A nanobody against the selenium metabolism protein YedF

A tyrosine near the end of a helix, set between an aspartate and a phenylalanine, is the landmark of the site considered here. The target is the sulfurtransferase-like selenium metabolism protein YedF from a candidate division TA06 bacterium, and the binder is a 126-residue nanobody.

Target sequence: MVLGLFTRRSGEWRAERMNVGNVVFLNKDRIGHGEDELGKILMKAFLTNVLAVEPLPTHIAFMNSGVKLTVSGSEVLDILKEMEKKNVGLLVCGTCLDYFGIKDKLGVGKVSNQNEIVKTFIAASKVITV

Starting nanobody: QVQLQESGGGLVQAGGSLRLSCAASGNTFSLSTMGWYRQAPGKERELVASIAYAGAANYADSVKGRFTISRDNAKNTVYLQMNSLKPEDTAVYYCAARDFYNGGGRYYEEDYYPYWGQGTQVTVSS

Predicted complex (target, then binder):
């Protein structure tokens, strides 16, 4: 439900969308362009701090190479499992898992689709991507 | 509405090599995993090898190190290079393929392959 705060300006009422939570969107398995090793270090540091800073996001969505973060062998798998225990919804792009052939290695989260992920973005107060 | 056509089967001596091909036609733009299954007389059909769109491959233990699966996505074709063939590799080899995940729950159930070729006989003599 988008129940906004109503404000009055020039005789008009405007609904503001209420904050229902933040969503993190990861479309890569590393942060930034440049050094791949640094990008992986930064991704782990980022997710460590997402877990440590309140409030937690309601969801993390993973697309493209970002789905590799959710499978066996991922450096951040334990961090993501801890988030899942704290009720962060982990939405993993199914098409992406099929593309890479790693669906059988999914270690955290649930297989999701574009409709669910788009709805999650639309309902979010803000979507954070790195 | 995908058709799969195998080729390359035949008779070969033990220790020899053979290369199977499988060309896909029809509405192939949605094809994801392709693979090879085989069925020997009196046995159940078993996975030999599969390959994802991006090239990640899986192999049955009985063929690891001897068989190589590959694909050419531009030609919608999958290949199985079979080296060091043994009489126990004798079987009908079937090409199989599936679509990319489309949001339905049943694709979470691993081995769904809706598309199959007619099979090609491979016979390895001792």
């Amino acid at each position: 439900m988008v129940l906004g705060l109503f404000t009055r300006r020039s005789g008009e009422w405007r609904a503001e969308r209420m904050n229902v939570g933040n969503v993190v969107f990861l479309n890569k398995d590393r942060i930034g362009h440049g050094e791949d090793e640094l990008g992986k270090i930064l991704m782990k540091a980022f997710l460590t701090n997402v877990l440590a800073v309140e409030p937690l996001p309601t969801h993390i969505a993973f697309m493209n190479s970002g789905v590799k973060l959710t499978v066996s062998g991922s450096e951040v798998l334990d961090i993501l499992k801890e988030m899942e225990k704290k009720n962060v919804g982990l939405l993993v792009c199914g098409t992406c898992l099929d593309y890479f052939g790693i669906k059988d290695k999914l270690g955290v989260g649930k297989v999701s689709n574009q409709n669910e992920i788009v709805k999650t973005f639309i309902a979010a107060s803000k979507v954070i991507t790195v | 509405q995908v058709q799969l056509q195998e080729s390359g089967g035949g008779l070969v001596q033990a220790g020899g090599s053979l290369r199977l091909s499988c060309a896909a036609s029809g509405n192939t733009f949605s094809l994801s995993t392709m693979g090879w299954y085989r069925q020997a007389p009196g046995k159940e059909r078993e996975l030999v090898a599969s390959i994802a769109y991006a090239g990640a491959a899986n192999y049955a233990d009985s063929v690891k190190g001897r068989f190589t699966i590959s694909r050419d996505n531009a030609k919608n074709t999958v290949y199985l290079q079979m080296n060091s063939l043994k009489p126990e590799d004798t079987a009908v080899y079937y090409c199989a393929a599936r679509d990319f995940y489309n949001g339905g729950g049943r694709y979470y159930e691993e081995d769904y392959y809706p598309y199959w070729g007619q099979g090609t006989q491979v016979t390895v003599s001792s």

All structures and binding effects are computed rather than measured, and may be mistaken. Residues are numbered sequentially along each chain, without an antibody scheme. Each round mutates the best design so far, called the reference, and is judged against it.

1. Ala54→Leu, in CDR2: a worse binder, as predicted. The nanobody has no reliable placement on the target with either the methyl group or the larger branched side chain, so contacts cannot explain the decline. The starting design remains the reference.

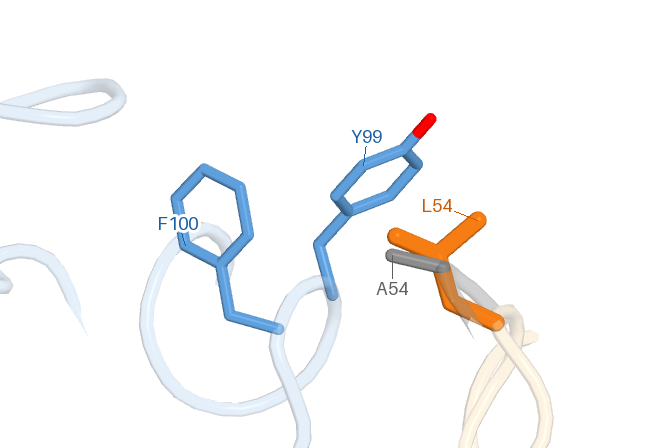
Binder Ala54→Leu near target Tyr99 and Phe100, with the old side chain gray, the new one orange and target residues blue. These views use one predicted model apiece and draw its polar contacts as dashes; some don't hold up in repeat predictions, and the text doesn't count them.

2. Predicted affinity following Tyr53→Arg/Tyr101→Pro increases. A defined pose appears, with Arg53 of CDR2 lying against target Tyr99 and Pro101 of CDR3 against target Gly94, Thr95 and Asp98. Arginine's long chain and flat charged tip suit an aromatic neighbor, and compact proline may fit beside the helix more easily than tyrosine. Neither mutation can be credited alone, and both enter the reference.

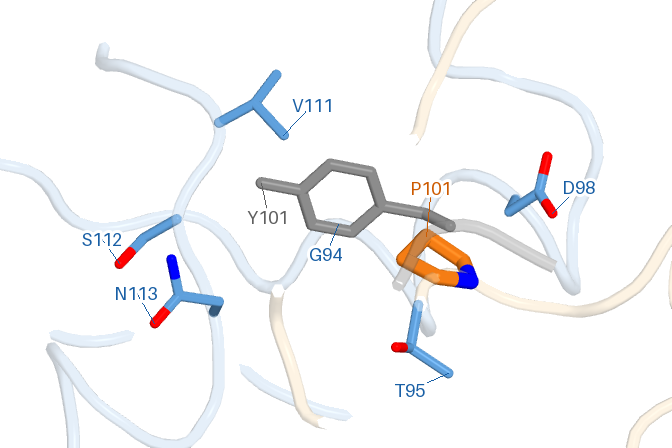
Binder Tyr101→Pro with nearby target residues, including Gly94, Thr95 and Asp98.

3. The modelled interaction between the target and the Arg98→Ala variant benefits. This CDR3 position gives up a salt bridge to target Asp98, and the alanine makes no lasting contact. The pose shifts: binder Ser32 loses its hydrogen bond to Asp98, and binder Pro101 eases away from target Thr95. In exchange, the backbone of binder Gly105 hydrogen-bonds to target Lys103, while binder Arg106 rests against that lysine and forms a salt bridge with target Asp104. Removing the long side chain plausibly lets CDR3 reach the loop beyond the helix. Ala98 is kept.

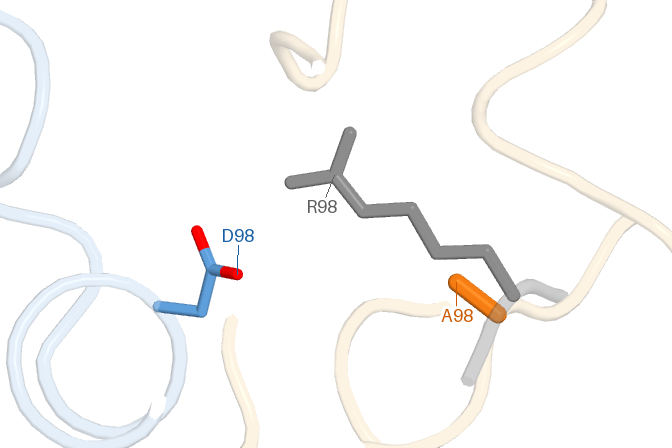
Binder Arg98→Ala beside target Asp98.

4. On this prediction, Pro101→His/Tyr107→Thr would make binding far weaker. In CDR3, Pro101 only grazes target Thr95, whereas His101 makes backbone hydrogen bonds to target Asp98 and Lys103. Thr107 loses the tyrosine's faint contact with target Asp104. Binder Asn102 gains a bond to the Thr95 backbone and contact with target Asn113, but binder Gly105 and Arg106 both let go of Lys103. The new bonds apparently fail to repay a looser hold on the target loop, and the reference stands.

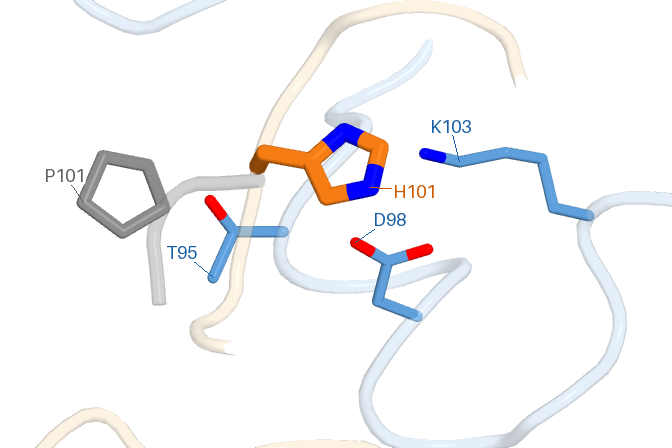
Binder Pro101→His with target Thr95, Asp98 and Lys103.

5. Arg53→Tyr/Tyr108→Ser: a much worse binder by computation. In the reference, Arg53 leans on target Tyr99 and Tyr108 of CDR3 brushes target Asp104, while the variant has no dependable pose. Tyrosine at 53 also accompanies the undefined pose of the starting design, which suggests that the arginine matters, though losing the ring at 108 may contribute. Neither mutation is kept.

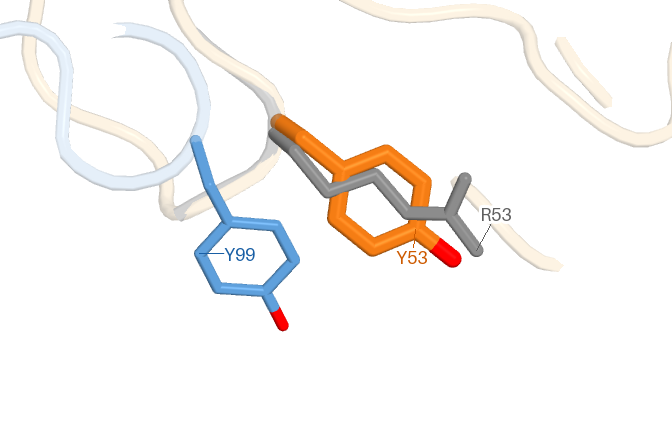
Binder Arg53→Tyr beside target Tyr99.

6. Expected affinity following Arg53→Ile/Ala54→Val/Asn102→Lys decreases sharply. The nanobody no longer settles in a clear position. In the reference, Arg53 contacts target Tyr99, and Ala54 forms a backbone-to-backbone hydrogen bond with that tyrosine while nestling against it and target Phe100. Branched side chains could crowd so close an approach. Binder Asn102 only skims target Asp98, and the lysine's effect cannot be separated from the others. The reference is unchanged.

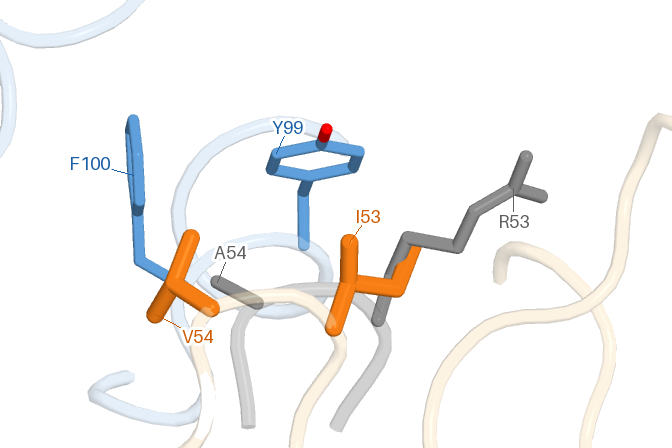
Binder Arg53→Ile/Ala54→Val with target Tyr99 and Phe100.

7. The predicted interaction between the target and the Arg53→Val/Phe100→Trp/Tyr108→Val variant suffers badly. The binder's Phe100, in CDR3, ordinarily lies across target Thr95, Asp98 and Tyr99. This variant enlarges that ring while removing both the arginine beside Tyr99 and the tyrosine near target Asp104. No trustworthy pose remains to show which change is most costly, and all are dropped.

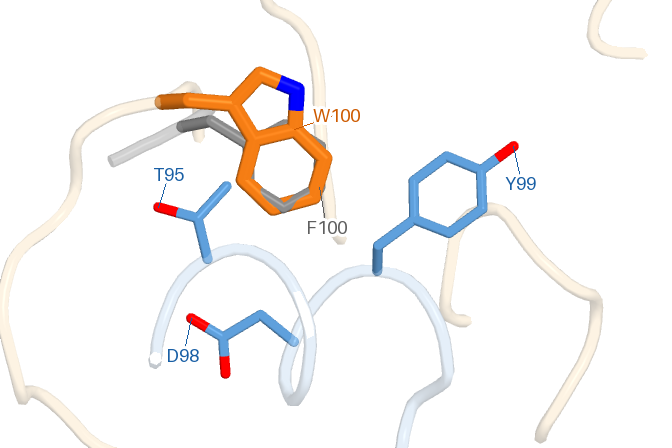
Binder Phe100→Trp with target Thr95, Asp98 and Tyr99.

8. As modelled, Ser32→Gly/Arg106→Tyr would make binding stronger. Position 32, in CDR1, has no persistent target contact before or after. At 106, the salt bridge to target Asp104 gives way to a ring lying against both target Lys103 and Asp104. Broad surface contact may serve this loop better than a positive charge placed close to a lysine, although the glycine could also help indirectly. Both mutations carry forward.

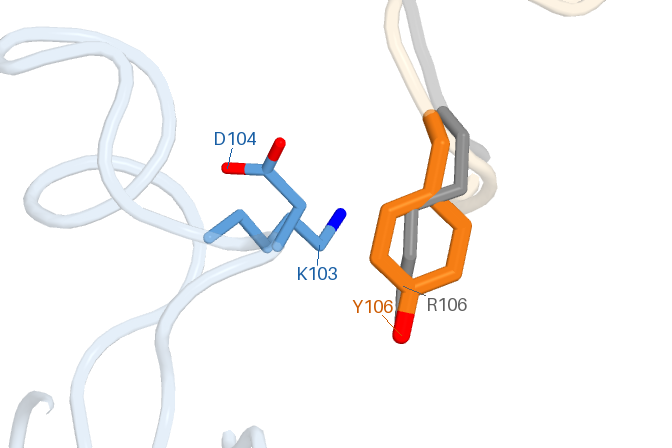
Binder Arg106→Tyr with target Lys103 and Asp104.

9. Asn102→Ser: essentially no change in predicted binding. The shorter CDR3 side chain turns a marginal contact with target Asp98 into a hydrogen bond. Such a bond may gain little because both partners must give up bonds to water to form it. The reference keeps Asn102.

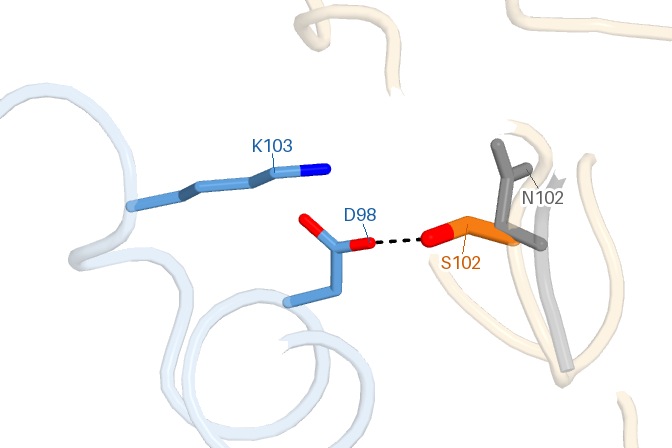
Binder Asn102→Ser with target Asp98 and Lys103.

10. Computed affinity following Pro101→Ala/Tyr112→Phe is about maintained. Ala101 loses the proline's slight contact with target Thr95. Tyr112, late in CDR3, presses against target Asp98 and hydrogen-bonds to it, while phenylalanine, lacking the hydroxyl, hardly reaches it. Unless the two effects cancel, neither the proline ring nor this bond seems essential here. The reference stays as it is.

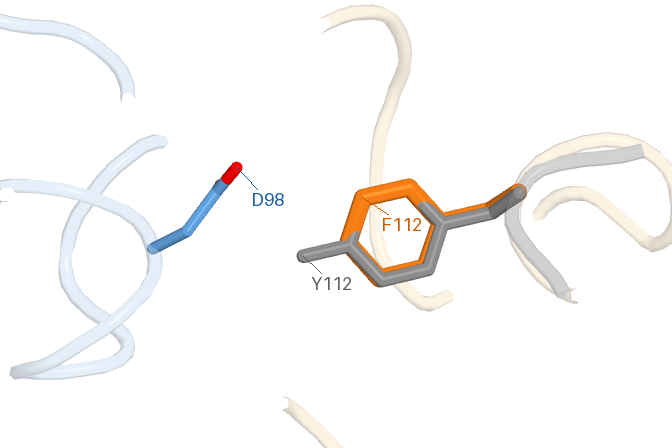
Binder Tyr112→Phe beside target Asp98.

11. The interaction between the target and the Thr33→Gly/Asn102→Ser/Gly105→Ser variant is predicted to benefit. Gly33 in CDR1 sheds a faint contact with target Asp98, and Ser102 again hydrogen-bonds to that aspartate. Ser105 loses the glycine's backbone bond to target Lys103 and keeps only a light touch. Further along CDR3, Tyr107 now sits against target Gly101 and Tyr108 hydrogen-bonds to target Asp104. Since Ser102 alone is neutral in round 9, the gain probably needs one or both of the other changes, perhaps to seat these tyrosines. All three join the reference.

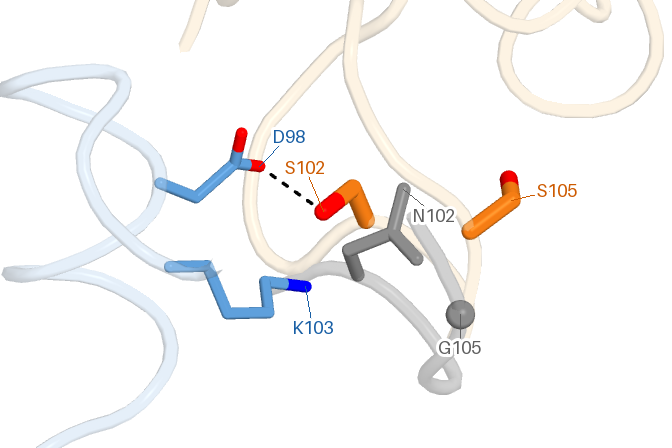
Binder Asn102→Ser/Gly105→Ser with target Asp98 and Lys103.

12. On this prediction, Ala54→Ser/Ser102→Ala/Ser105→Asn would make binding much weaker. Ser54 retains the alanine's contacts and adds hydrogen bonds to the backbone of target Tyr99 and Phe100. Ala102 loses the bond to target Asp98, and Asn105, like serine, only grazes target Lys103. Burying a hydroxyl at 54 may carry a cost, but the contacts do not readily explain so large a fall. The variant is set aside.

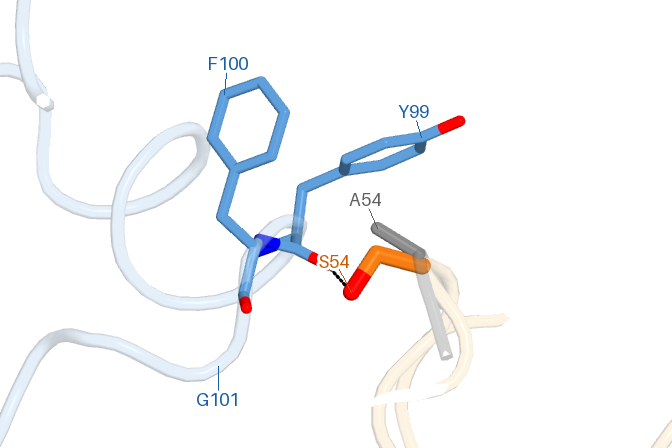
Binder Ala54→Ser with target Tyr99, Phe100 and Gly101.

13. Ala52→Tyr/Arg53→Leu/Ser105→Gln: a far worse binder in the model. No convincing pose survives. Ala52 of CDR2 normally sits just within reach of target Asp98, Tyr99, Phe100 and Gly101, where a tyrosine may find too little room. The arginine against Tyr99 and the serine near target Lys103 are replaced too, so the cause is not isolated. The reference holds.

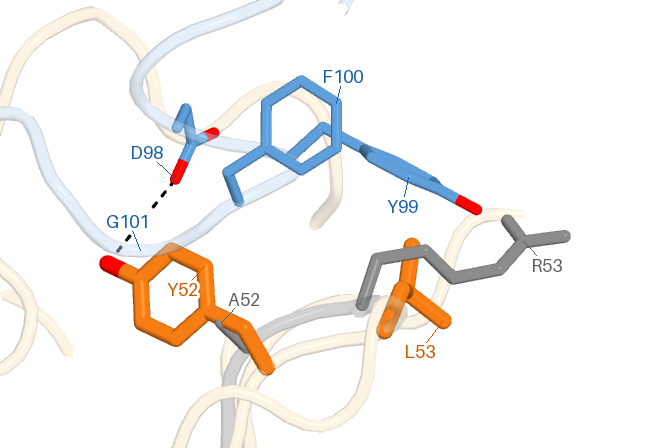
Binder Ala52→Tyr/Arg53→Leu with target Asp98, Tyr99, Phe100 and Gly101.

14. Predicted affinity following Gly104→Asn is roughly maintained. Either residue at this CDR3 position makes only glancing contact with target Lys103. The neighboring binder Gly103 gains a backbone hydrogen bond to that lysine with no evident benefit, and the mutation is not adopted.

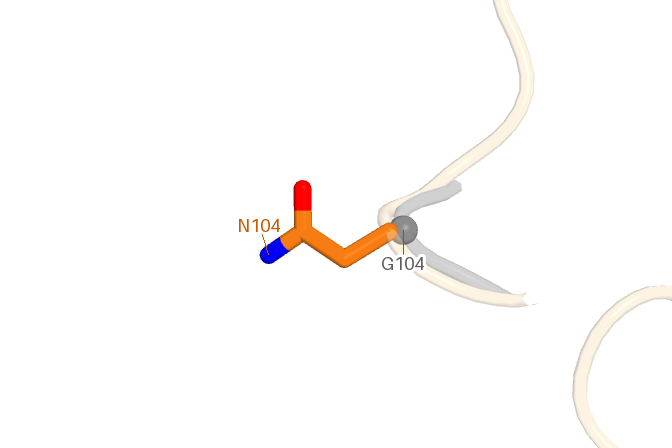
Binder Gly104→Asn, with no target residue close enough to be drawn.

15. The computed interaction between the target and the Ala52→Gly/Gly104→Ser variant suffers severely. The pose becomes uncertain, although the original residues only lightly meet the target, Ala52 at the helix end and Gly104 at target Lys103. Because position 104 tolerates asparagine, suspicion falls on the lost methyl at 52, which may steady CDR2. Serine at 104 is untested alone, however. Neither change is retained.

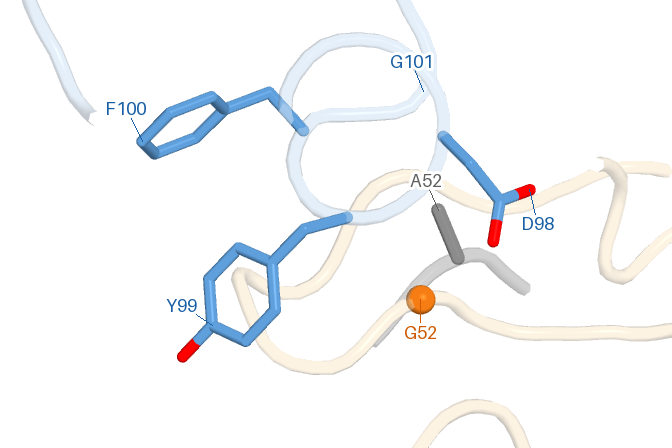
Binder Ala52→Gly with target Asp98, Tyr99, Phe100 and Gly101.

16. As modelled, Phe100→Trp/Tyr112→Phe would make binding far weaker. Trp100 covers target Thr95, Asp98 and Tyr99 just as phenylalanine does, while Phe112 loses both the hydrogen bond and steady contact with Asp98. Since Tyr112→Phe is tolerated in round 10, the bulkier ring at 100 is the likelier cause, though that comparison involves an earlier reference and a different partner mutation. The reference is retained.

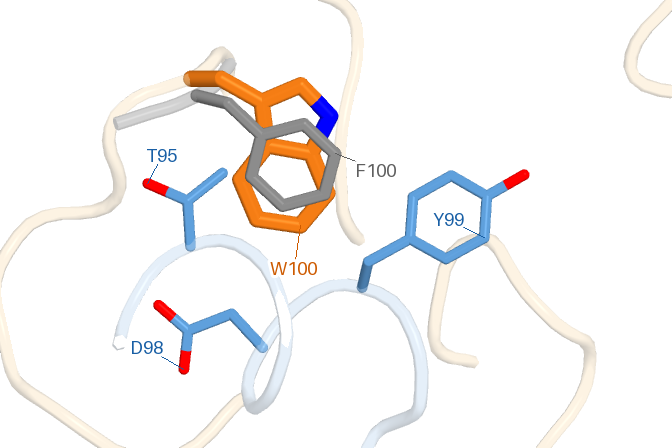
Binder Phe100→Trp beside target Thr95, Asp98 and Tyr99.

The best design overall comes from round 11 and carries Ser32→Gly/Thr33→Gly/Tyr53→Arg/Arg98→Ala/Tyr101→Pro/Asn102→Ser/Gly105→Ser/Arg106→Tyr. It is predicted to bind far better than the start, with moderate confidence in the modelled interface.

Final nanobody: QVQLQESGGGLVQAGGSLRLSCAASGNTFSLGGMGWYRQAPGKERELVASIARAGAANYADSVKGRFTISRDNAKNTVYLQMNSLKPEDTAVYYCAAADFPSGGSYYYEEDYYPYWGQGTQVTVSS

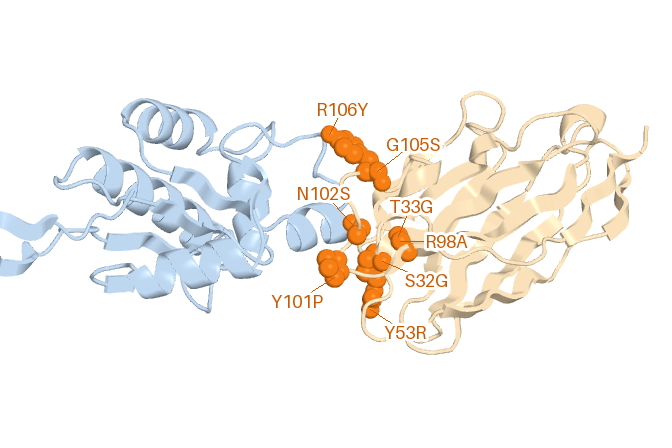
The whole final complex, with the target pale blue, the binder pale orange and side chains that differ from the start as orange spheres.

The predictions favor a binder that holds both the target helix, at Thr95 and Asp98 through Phe100, and the following loop, at Gly101, Lys103 and Asp104. In CDR2 they favor Arg53 against target Tyr99, flanked by alanines at 52 and 54, with the backbone of 54 bonded to the target's. In CDR3 they favor phenylalanine at 100 across the helix and tyrosines at 106, 107 and 108 along the loop. The hydroxyls of binder Ser102 and Tyr112 bond to target Asp98, though neither appears decisive alone. Alanine is preferred to arginine at binder position 98, and compact residues at 32, 33 and 101 accompany predicted gains.

The main changes to avoid in the binder are replacing Arg53, altering Ala52, enlarging Ala54, putting tryptophan at 100 and removing the rings at 107 or 108, with the caution that nearly all this evidence comes from combined mutations. Added hydrogen bonds often bring no predicted benefit, and two of the improvements give up salt bridges, so the predictions appear to favor a close fit over helix and loop above any single polar contact.